# Improving a Minibinder Against a Bacterial DUF2442 Domain Protein, One Variant at a Time

An exposed phenylalanine, followed directly by an isoleucine on a helix, is the most distinctive feature of this target site. Around this greasy pair lie many acidic residues and only a few basic ones, so a binder must satisfy oil and charge side by side. The target is a bacterial DUF2442 domain-containing protein, and the binder is a minibinder of 84 residues.

Target sequence: MRILNVMPLENHTLAVTFEDQMTRYCSIAEYLHQEVFAALVDPVAFAKVRNGGYFVEWENGADLSADTLFIDSRETPDIKA

Starting design: SRVAIFRFDPEAGRFIVVAYVEDPEEFPYPTVVYDENGNRVEIYRREVEIDGRTYDIYEVYVYDKNGNLLGLHRGLASTLRELQ

The phenylalanine and isoleucine are the target's Phe70 and Ile71. Nearby acids include Asp63, Asp67, Asp72, Glu57 and Glu75, while Arg24 offers a positive charge. Tyr54 and Phe55 add aromatic surface.

Structures and effects here are computed, not measured: each reported effect rests on an interface score from a structure prediction model. Each variant was compared with the current lead, the best design up to that point. The starting design was the first lead, although its predicted placement on the target was too uncertain for contacts to be read.

## 1. Y55L + G75N

These replacements sat on neighboring strands of the binder. Y55L exchanged an aromatic ring for a smaller aliphatic chain, and G75N gave a bare glycine position a polar side chain. The predicted effect was neutral, and the starting design remained the current lead. Neither version had a trustworthy placement, so no contact could explain the result.

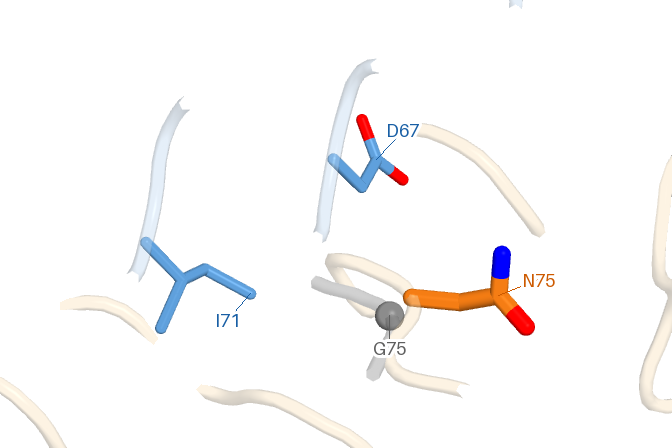
Close-up of G75N, with the old residue in gray, the new one in orange, and target residues Asp67 and Ile71 in blue. Only one of the repeated predictions is pictured each time, with dashes for its possible hydrogen bonds; only those that persist from model to model count as bonds in the text.

## 2. I50L + Y55V

I50L kept a greasy side chain of the same size but moved its branch point; Y55V removed the tyrosine ring and hydroxyl. The predicted effect was negative, so the lead did not change. With the placement still uncertain, the contacts could not say which replacement was responsible.

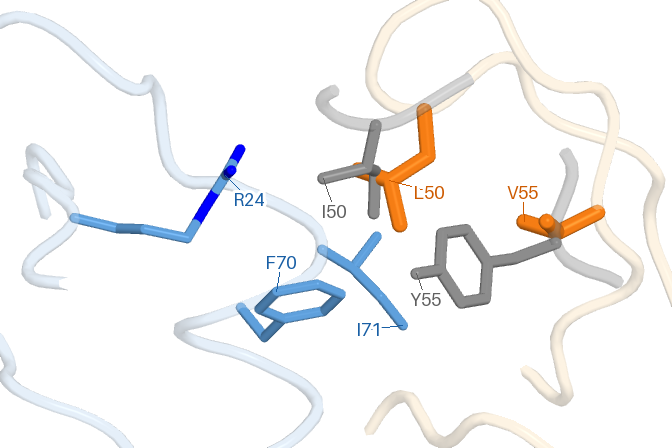
Close-up of I50L and Y55V, with target residues Arg24, Phe70 and Ile71.

## 3. G71S + L76H

Both replacements fell on the binder's last strand. G71S added a small hydroxyl, while L76H put a polar ring where a greasy side chain had been. Here too the predicted effect was negative, and the starting design stayed in the lead. No reliable contacts were available to separate the two.

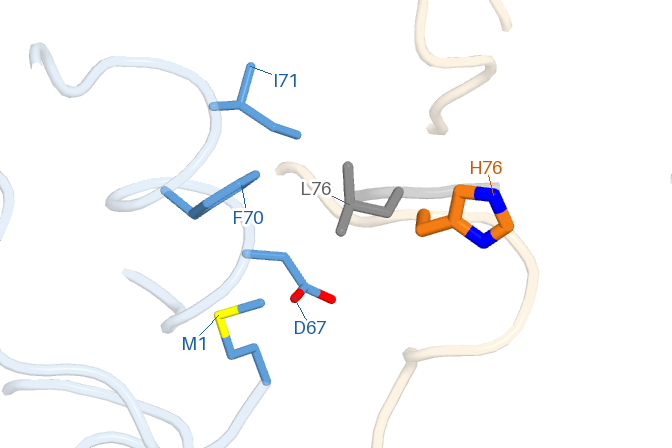
Close-up of L76H, with target residues Met1, Asp67, Phe70 and Ile71.

## 4. F8S

This single replacement, on the binder's first strand, turned a large aromatic residue into a small polar one. The predicted effect was positive, and the variant became the current lead. Its interface could now be read: binder Ser8 hydrogen-bonded to target Asp63. The old contacts of Phe8 were unknown, but a small hydroxyl probably suits this acidic spot better than a ring that cannot form such a bond.

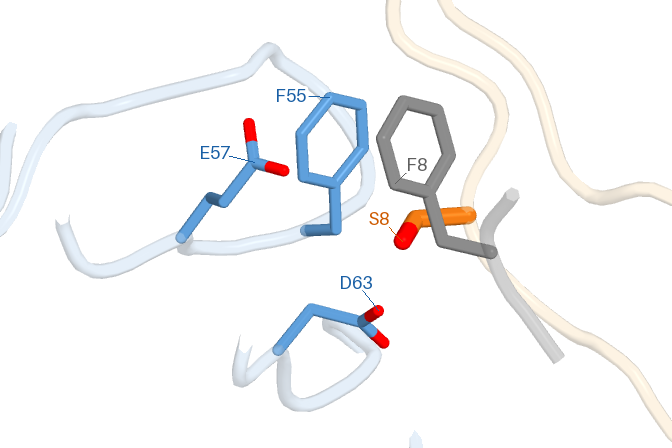
Close-up of F8S, with target residues Phe55, Glu57 and Asp63.

## 5. F15V + N68H

F15V shortened a greasy side chain on strand two, and N68H placed a ring in a loop. The predicted effect was neutral, leaving the F8S design in the lead. Phe15 had lain against the target's Ser65 and Asp67, whereas Val15 made only light contact with Ser65. Asn68 had grazed Glu35; His68 held nothing steadily. Binder Arg7 also lost its salt bridge to Asp63. Why these losses cost so little is not clear from the contacts.

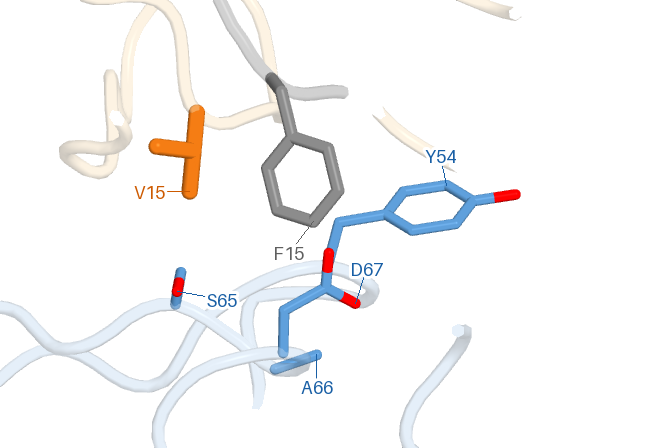
Close-up of F15V, with target residues Tyr54, Ser65, Ala66 and Asp67.

## 6. D51N

This loop replacement removed a negative charge while nearly preserving side-chain size. The predicted effect was again neutral, and the lead stood. Asp51 had formed a salt bridge with target Arg24 but sat near Glu75, which carries the same charge. Asn51 hydrogen-bonded to Arg24 and also touched Met22. Losing the salt bridge may have been offset by relief from the repulsion.

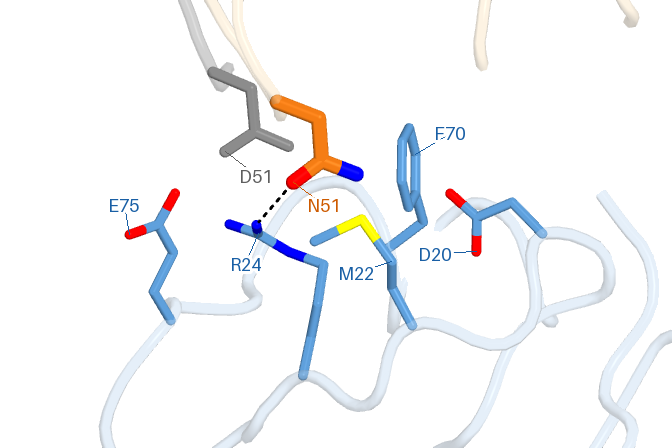
Close-up of D51N, with target residues Asp20, Met22, Arg24, Phe70 and Glu75.

## 7. F15Y + G71R

F15Y added a hydroxyl to an aromatic ring, and G71R gave strand six a long, positively charged side chain. A positive predicted effect made this variant the current lead. Tyr15 still rested on Ser65 but no longer on Asp67. Arg71, where glycine had only brushed Gln34, hydrogen-bonded through its side chain to the backbone of Asp63. Binder Leu76 gained contact with Phe70, while Arg7 lost its salt bridge to Asp63. A long basic residue plausibly suits this acidic surface, but the two replacements were not tested apart.

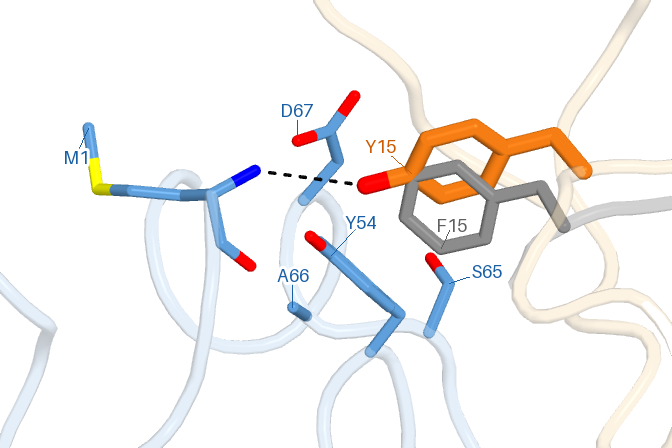
Close-up of F15Y, with target residues Met1, Tyr54, Ser65, Ala66 and Asp67.

## 8. R71N + L76V

Both replacements shortened side chains on strand six, and R71N also removed a charge. The predicted effect was negative; the lead was kept. Asn71 lost the bond to Asp63's backbone and merely grazed Gln34. Val76 kept its own backbone hydrogen bond to Asp67 and its contact with that residue, but gave up Phe70 and Ile71. Arg7 regained its salt bridge to Asp63, which was evidently not enough. Reduced reach at both positions is a likely reason.

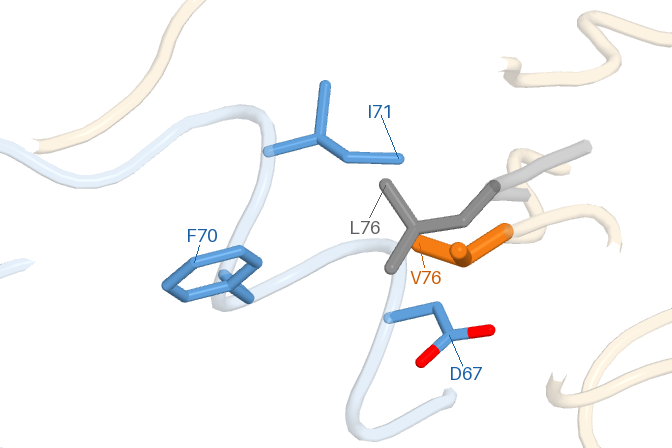
Close-up of L76V, with target residues Asp67, Phe70 and Ile71.

## 9. I50V + H73N

I50V trimmed a greasy side chain slightly, and H73N exchanged a ring for a compact amide. The predicted effect was positive, and this variant took over as the current lead. Val50 still covered Phe70 and Ile71. His73 had only skimmed Thr68, whereas Asn73 packed against Ser65 and hydrogen-bonded to its backbone.

The binder also shifted on the target. Val48 reached Ile71, and Thr79 contacted Tyr54 and bonded to Met1's backbone. In exchange, Leu72 left Tyr31, and Arg74 lost a salt bridge to Glu30 and its packing on Asp72. Asn73's new bond may have helped, though the shift and the paired replacement blur the credit.

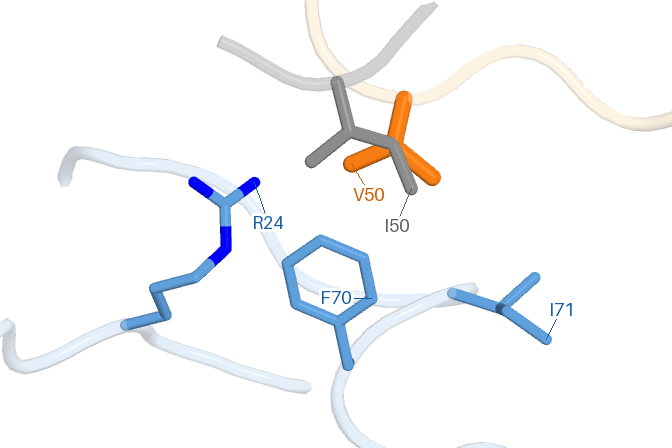
Close-up of I50V, with target residues Arg24, Phe70 and Ile71.

## 10. F27S + G75F

F27S made a loop residue small and polar; G75F placed a large aromatic ring on strand six. The predicted effect was positive, giving a new current lead. Position 27 had no steady target contact before or after. At position 75, glycine had only brushed Asp67, while Phe75 packed against Phe55 and Ser65.

Elsewhere, Ser8 came to rest on Phe55, Pro10 on Glu57, and Tyr15 hydrogen-bonded to Tyr54's backbone. A greasy ring meeting the target's own aromatic residue is a reasonable explanation, but an effect of F27S cannot be excluded.

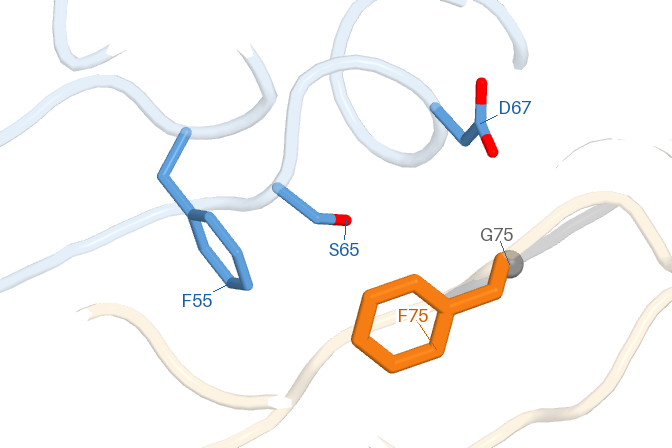
Close-up of G75F, with target residues Phe55, Ser65 and Asp67.

## 11. V21A

This replacement trimmed a greasy side chain on strand two, at a position without steady target contact. The predicted effect was strongly negative, and the lead was unchanged. Ala21 touched nothing on the target either, yet Pro10 lost Glu57, and Tyr15 lost both its packing on Tyr54 and its bond to that residue's backbone. The smaller side chain may have weakened the binder's own packing, an inference the target contacts cannot confirm.

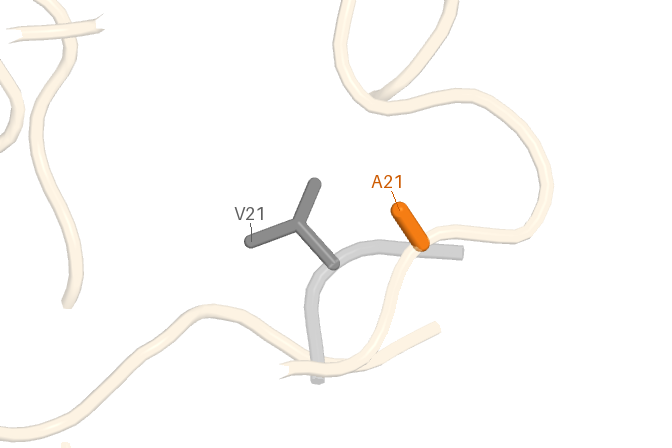
Close-up of V21A, with the old binder laid onto the new pose and no target residue close enough to be drawn.

## 12. V21A + A77P

Here V21A returned alongside A77P, which introduced a rigid proline in the binder's helix. The predicted effect was negative, so the lead held. Neither position had steady target contact before or after. Ser8 lost Phe55, Pro10 lost Glu57, and Tyr15 lost its bond to Tyr54's backbone. V21A had already been unfavorable alone, so the role of A77P remained unresolved.

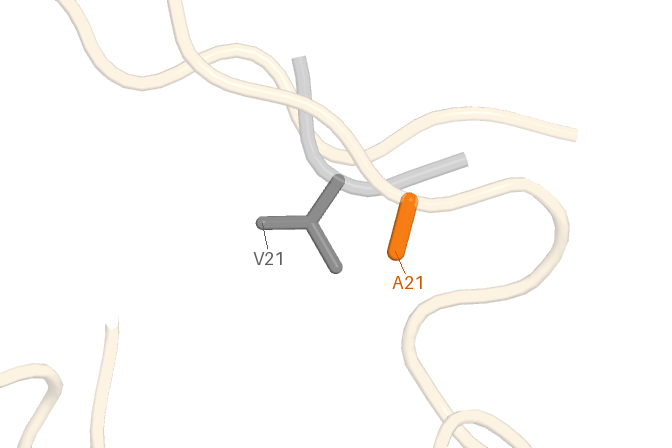
Close-up of V21A in the variant that also carried A77P, with no target residue close enough to be drawn.

## 13. R71H + F75L

R71H shortened a basic side chain, and F75L replaced an aromatic ring with an aliphatic group. The predicted effect was negative, and the lead remained in place. Arg71 had formed a salt bridge with Asp63 that His71 reduced to a light touch. Phe75 had packed on Phe55 and Ser65; Leu75 only grazed Asp67. Pro10's contact with Glu57 and Tyr15's contacts with Tyr54 also disappeared. Loss of the salt bridge and the ring fits the result, without showing which mattered more.

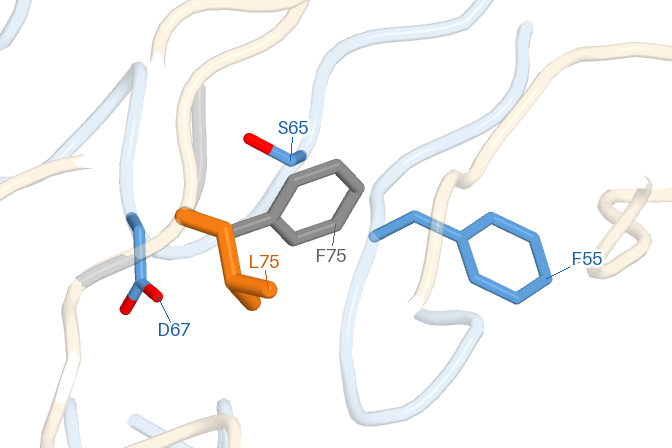
Close-up of F75L, with target residues Phe55, Ser65 and Asp67.

## 14. P10T + N73K

P10T replaced a rigid loop residue with a polar one, while N73K brought in a long positive charge. The predicted effect was strongly negative, and the lead survived. Thr10 lost Pro10's contact with Glu57. Lys73 formed a salt bridge with Asp63 but gave up Asn73's packing on Ser65 and its bond to Ser65's backbone.

The binder shifted, and Ser8 lost Phe55, Phe75 lost Ser65, and Tyr15 lost its bond to Tyr54's backbone. One added charge pair apparently could not compensate for so many losses.

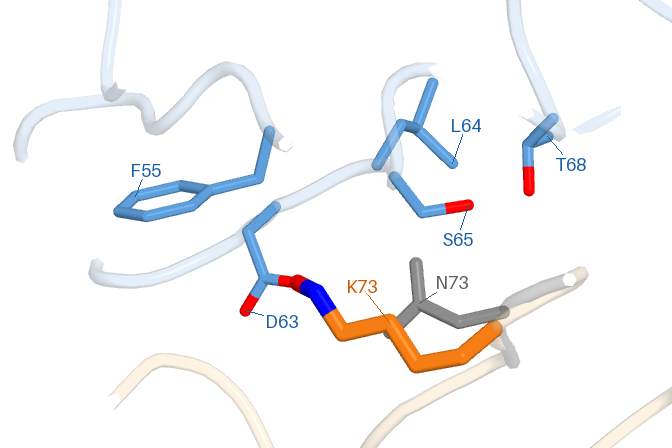
Close-up of N73K, with target residues Phe55, Asp63, Leu64, Ser65 and Thr68.

## 15. L69F + E82W

L69F enlarged a greasy loop residue, and E82W turned a charged helix residue into a large aromatic one. The predicted effect was negative; the lead did not move. Phe69 rested on Gln34, just as Leu69 had. Glu82 had hydrogen-bonded to Tyr54 despite sitting near the like-charged Glu19, whereas Trp82 packed on Tyr54 without that bond. Its loss may have contributed, but the pairing leaves this open.

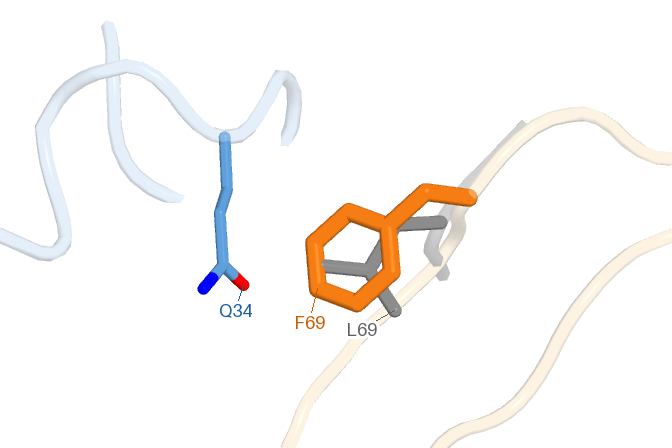
Close-up of L69F, with the old binder laid onto the new pose and target residue Gln34 drawn.

## 16. Y20E

This replacement put a negative charge in place of an aromatic ring on strand two, away from the target. The predicted effect was negative, and the lead was retained. Neither residue had steady target contact. Tyr15 gained Ser65 and Leu72 gained Tyr31, while Phe75 lost Ser65. These mixed changes do not explain the result; a charge may have disturbed the binder itself.

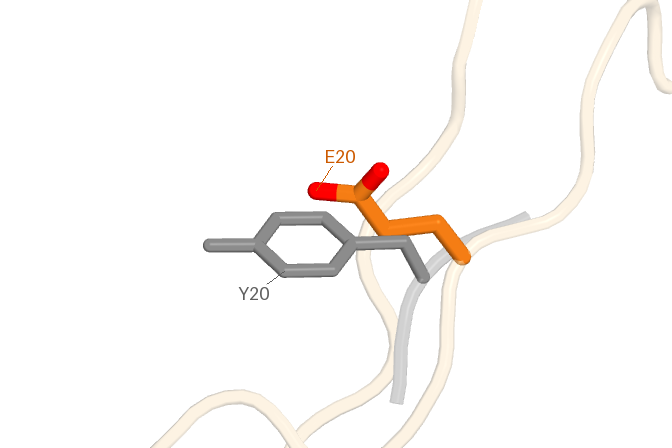
Close-up of Y20E, with no target residue close enough to be drawn.

## The final design

The best design overall was the F27S + G75F variant, which also carried F8S, F15Y, G71R, I50V and H73N from earlier leads. Against the starting design, its predicted effect was strongly positive, and its modeled interface was confident.

Final design: SRVAIFRSDPEAGRYIVVAYVEDPEESPYPTVVYDENGNRVEIYRREVEVDGRTYDIYEVYVYDKNGNLLRLNRFLASTLRELQ

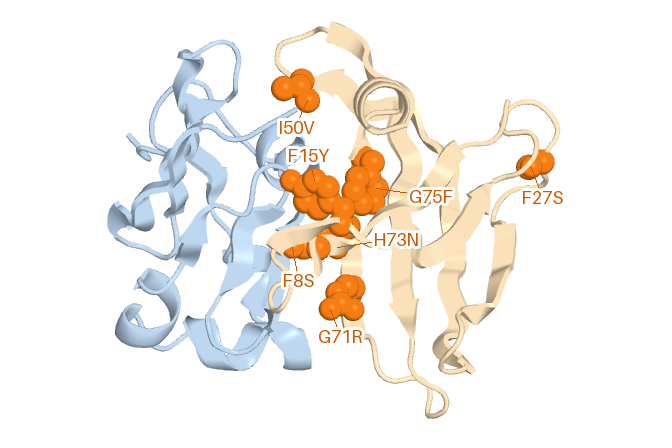
The whole final complex, with the target in pale blue, the binder in pale orange, and side chains that differ from the start as orange spheres.

## What this target wants from a binder

The predictions favored a greasy patch over Phe70 and Ile71, built in the final model from binder Val48, Val50, Tyr55, Ile57 and Leu76. Leucine looked best at 76, since histidine and valine both accompanied negative effects, though always with a second replacement. At 50, valine kept the needed contacts.

Around that patch, the predictions favored matched polarity. Arginine at 71 answered Asp63, and the variants that replaced it with asparagine or histidine fared worse. Arg74 similarly paired with Asp72. Position 51 accepted either aspartate or asparagine opposite Arg24. Serine at 8, supported by a single replacement, gave a small polar contact, and asparagine at 73 suited Ser65 better than lysine appeared to, with P10T clouding that comparison.

Near Tyr54 and Phe55, the favored design used Tyr15 and Phe75, with Pro10 resting on Glu57. Leucine at 75 looked like a poor substitute for the ring, although R71H came with it.

The predictions advised against shortening the side chains that reach the acids or the greasy patch, and against trusting a new salt bridge to repay lost contacts. They also advised care away from the interface: V21A and Y20E, each tested alone, were unfavorable without touching the target.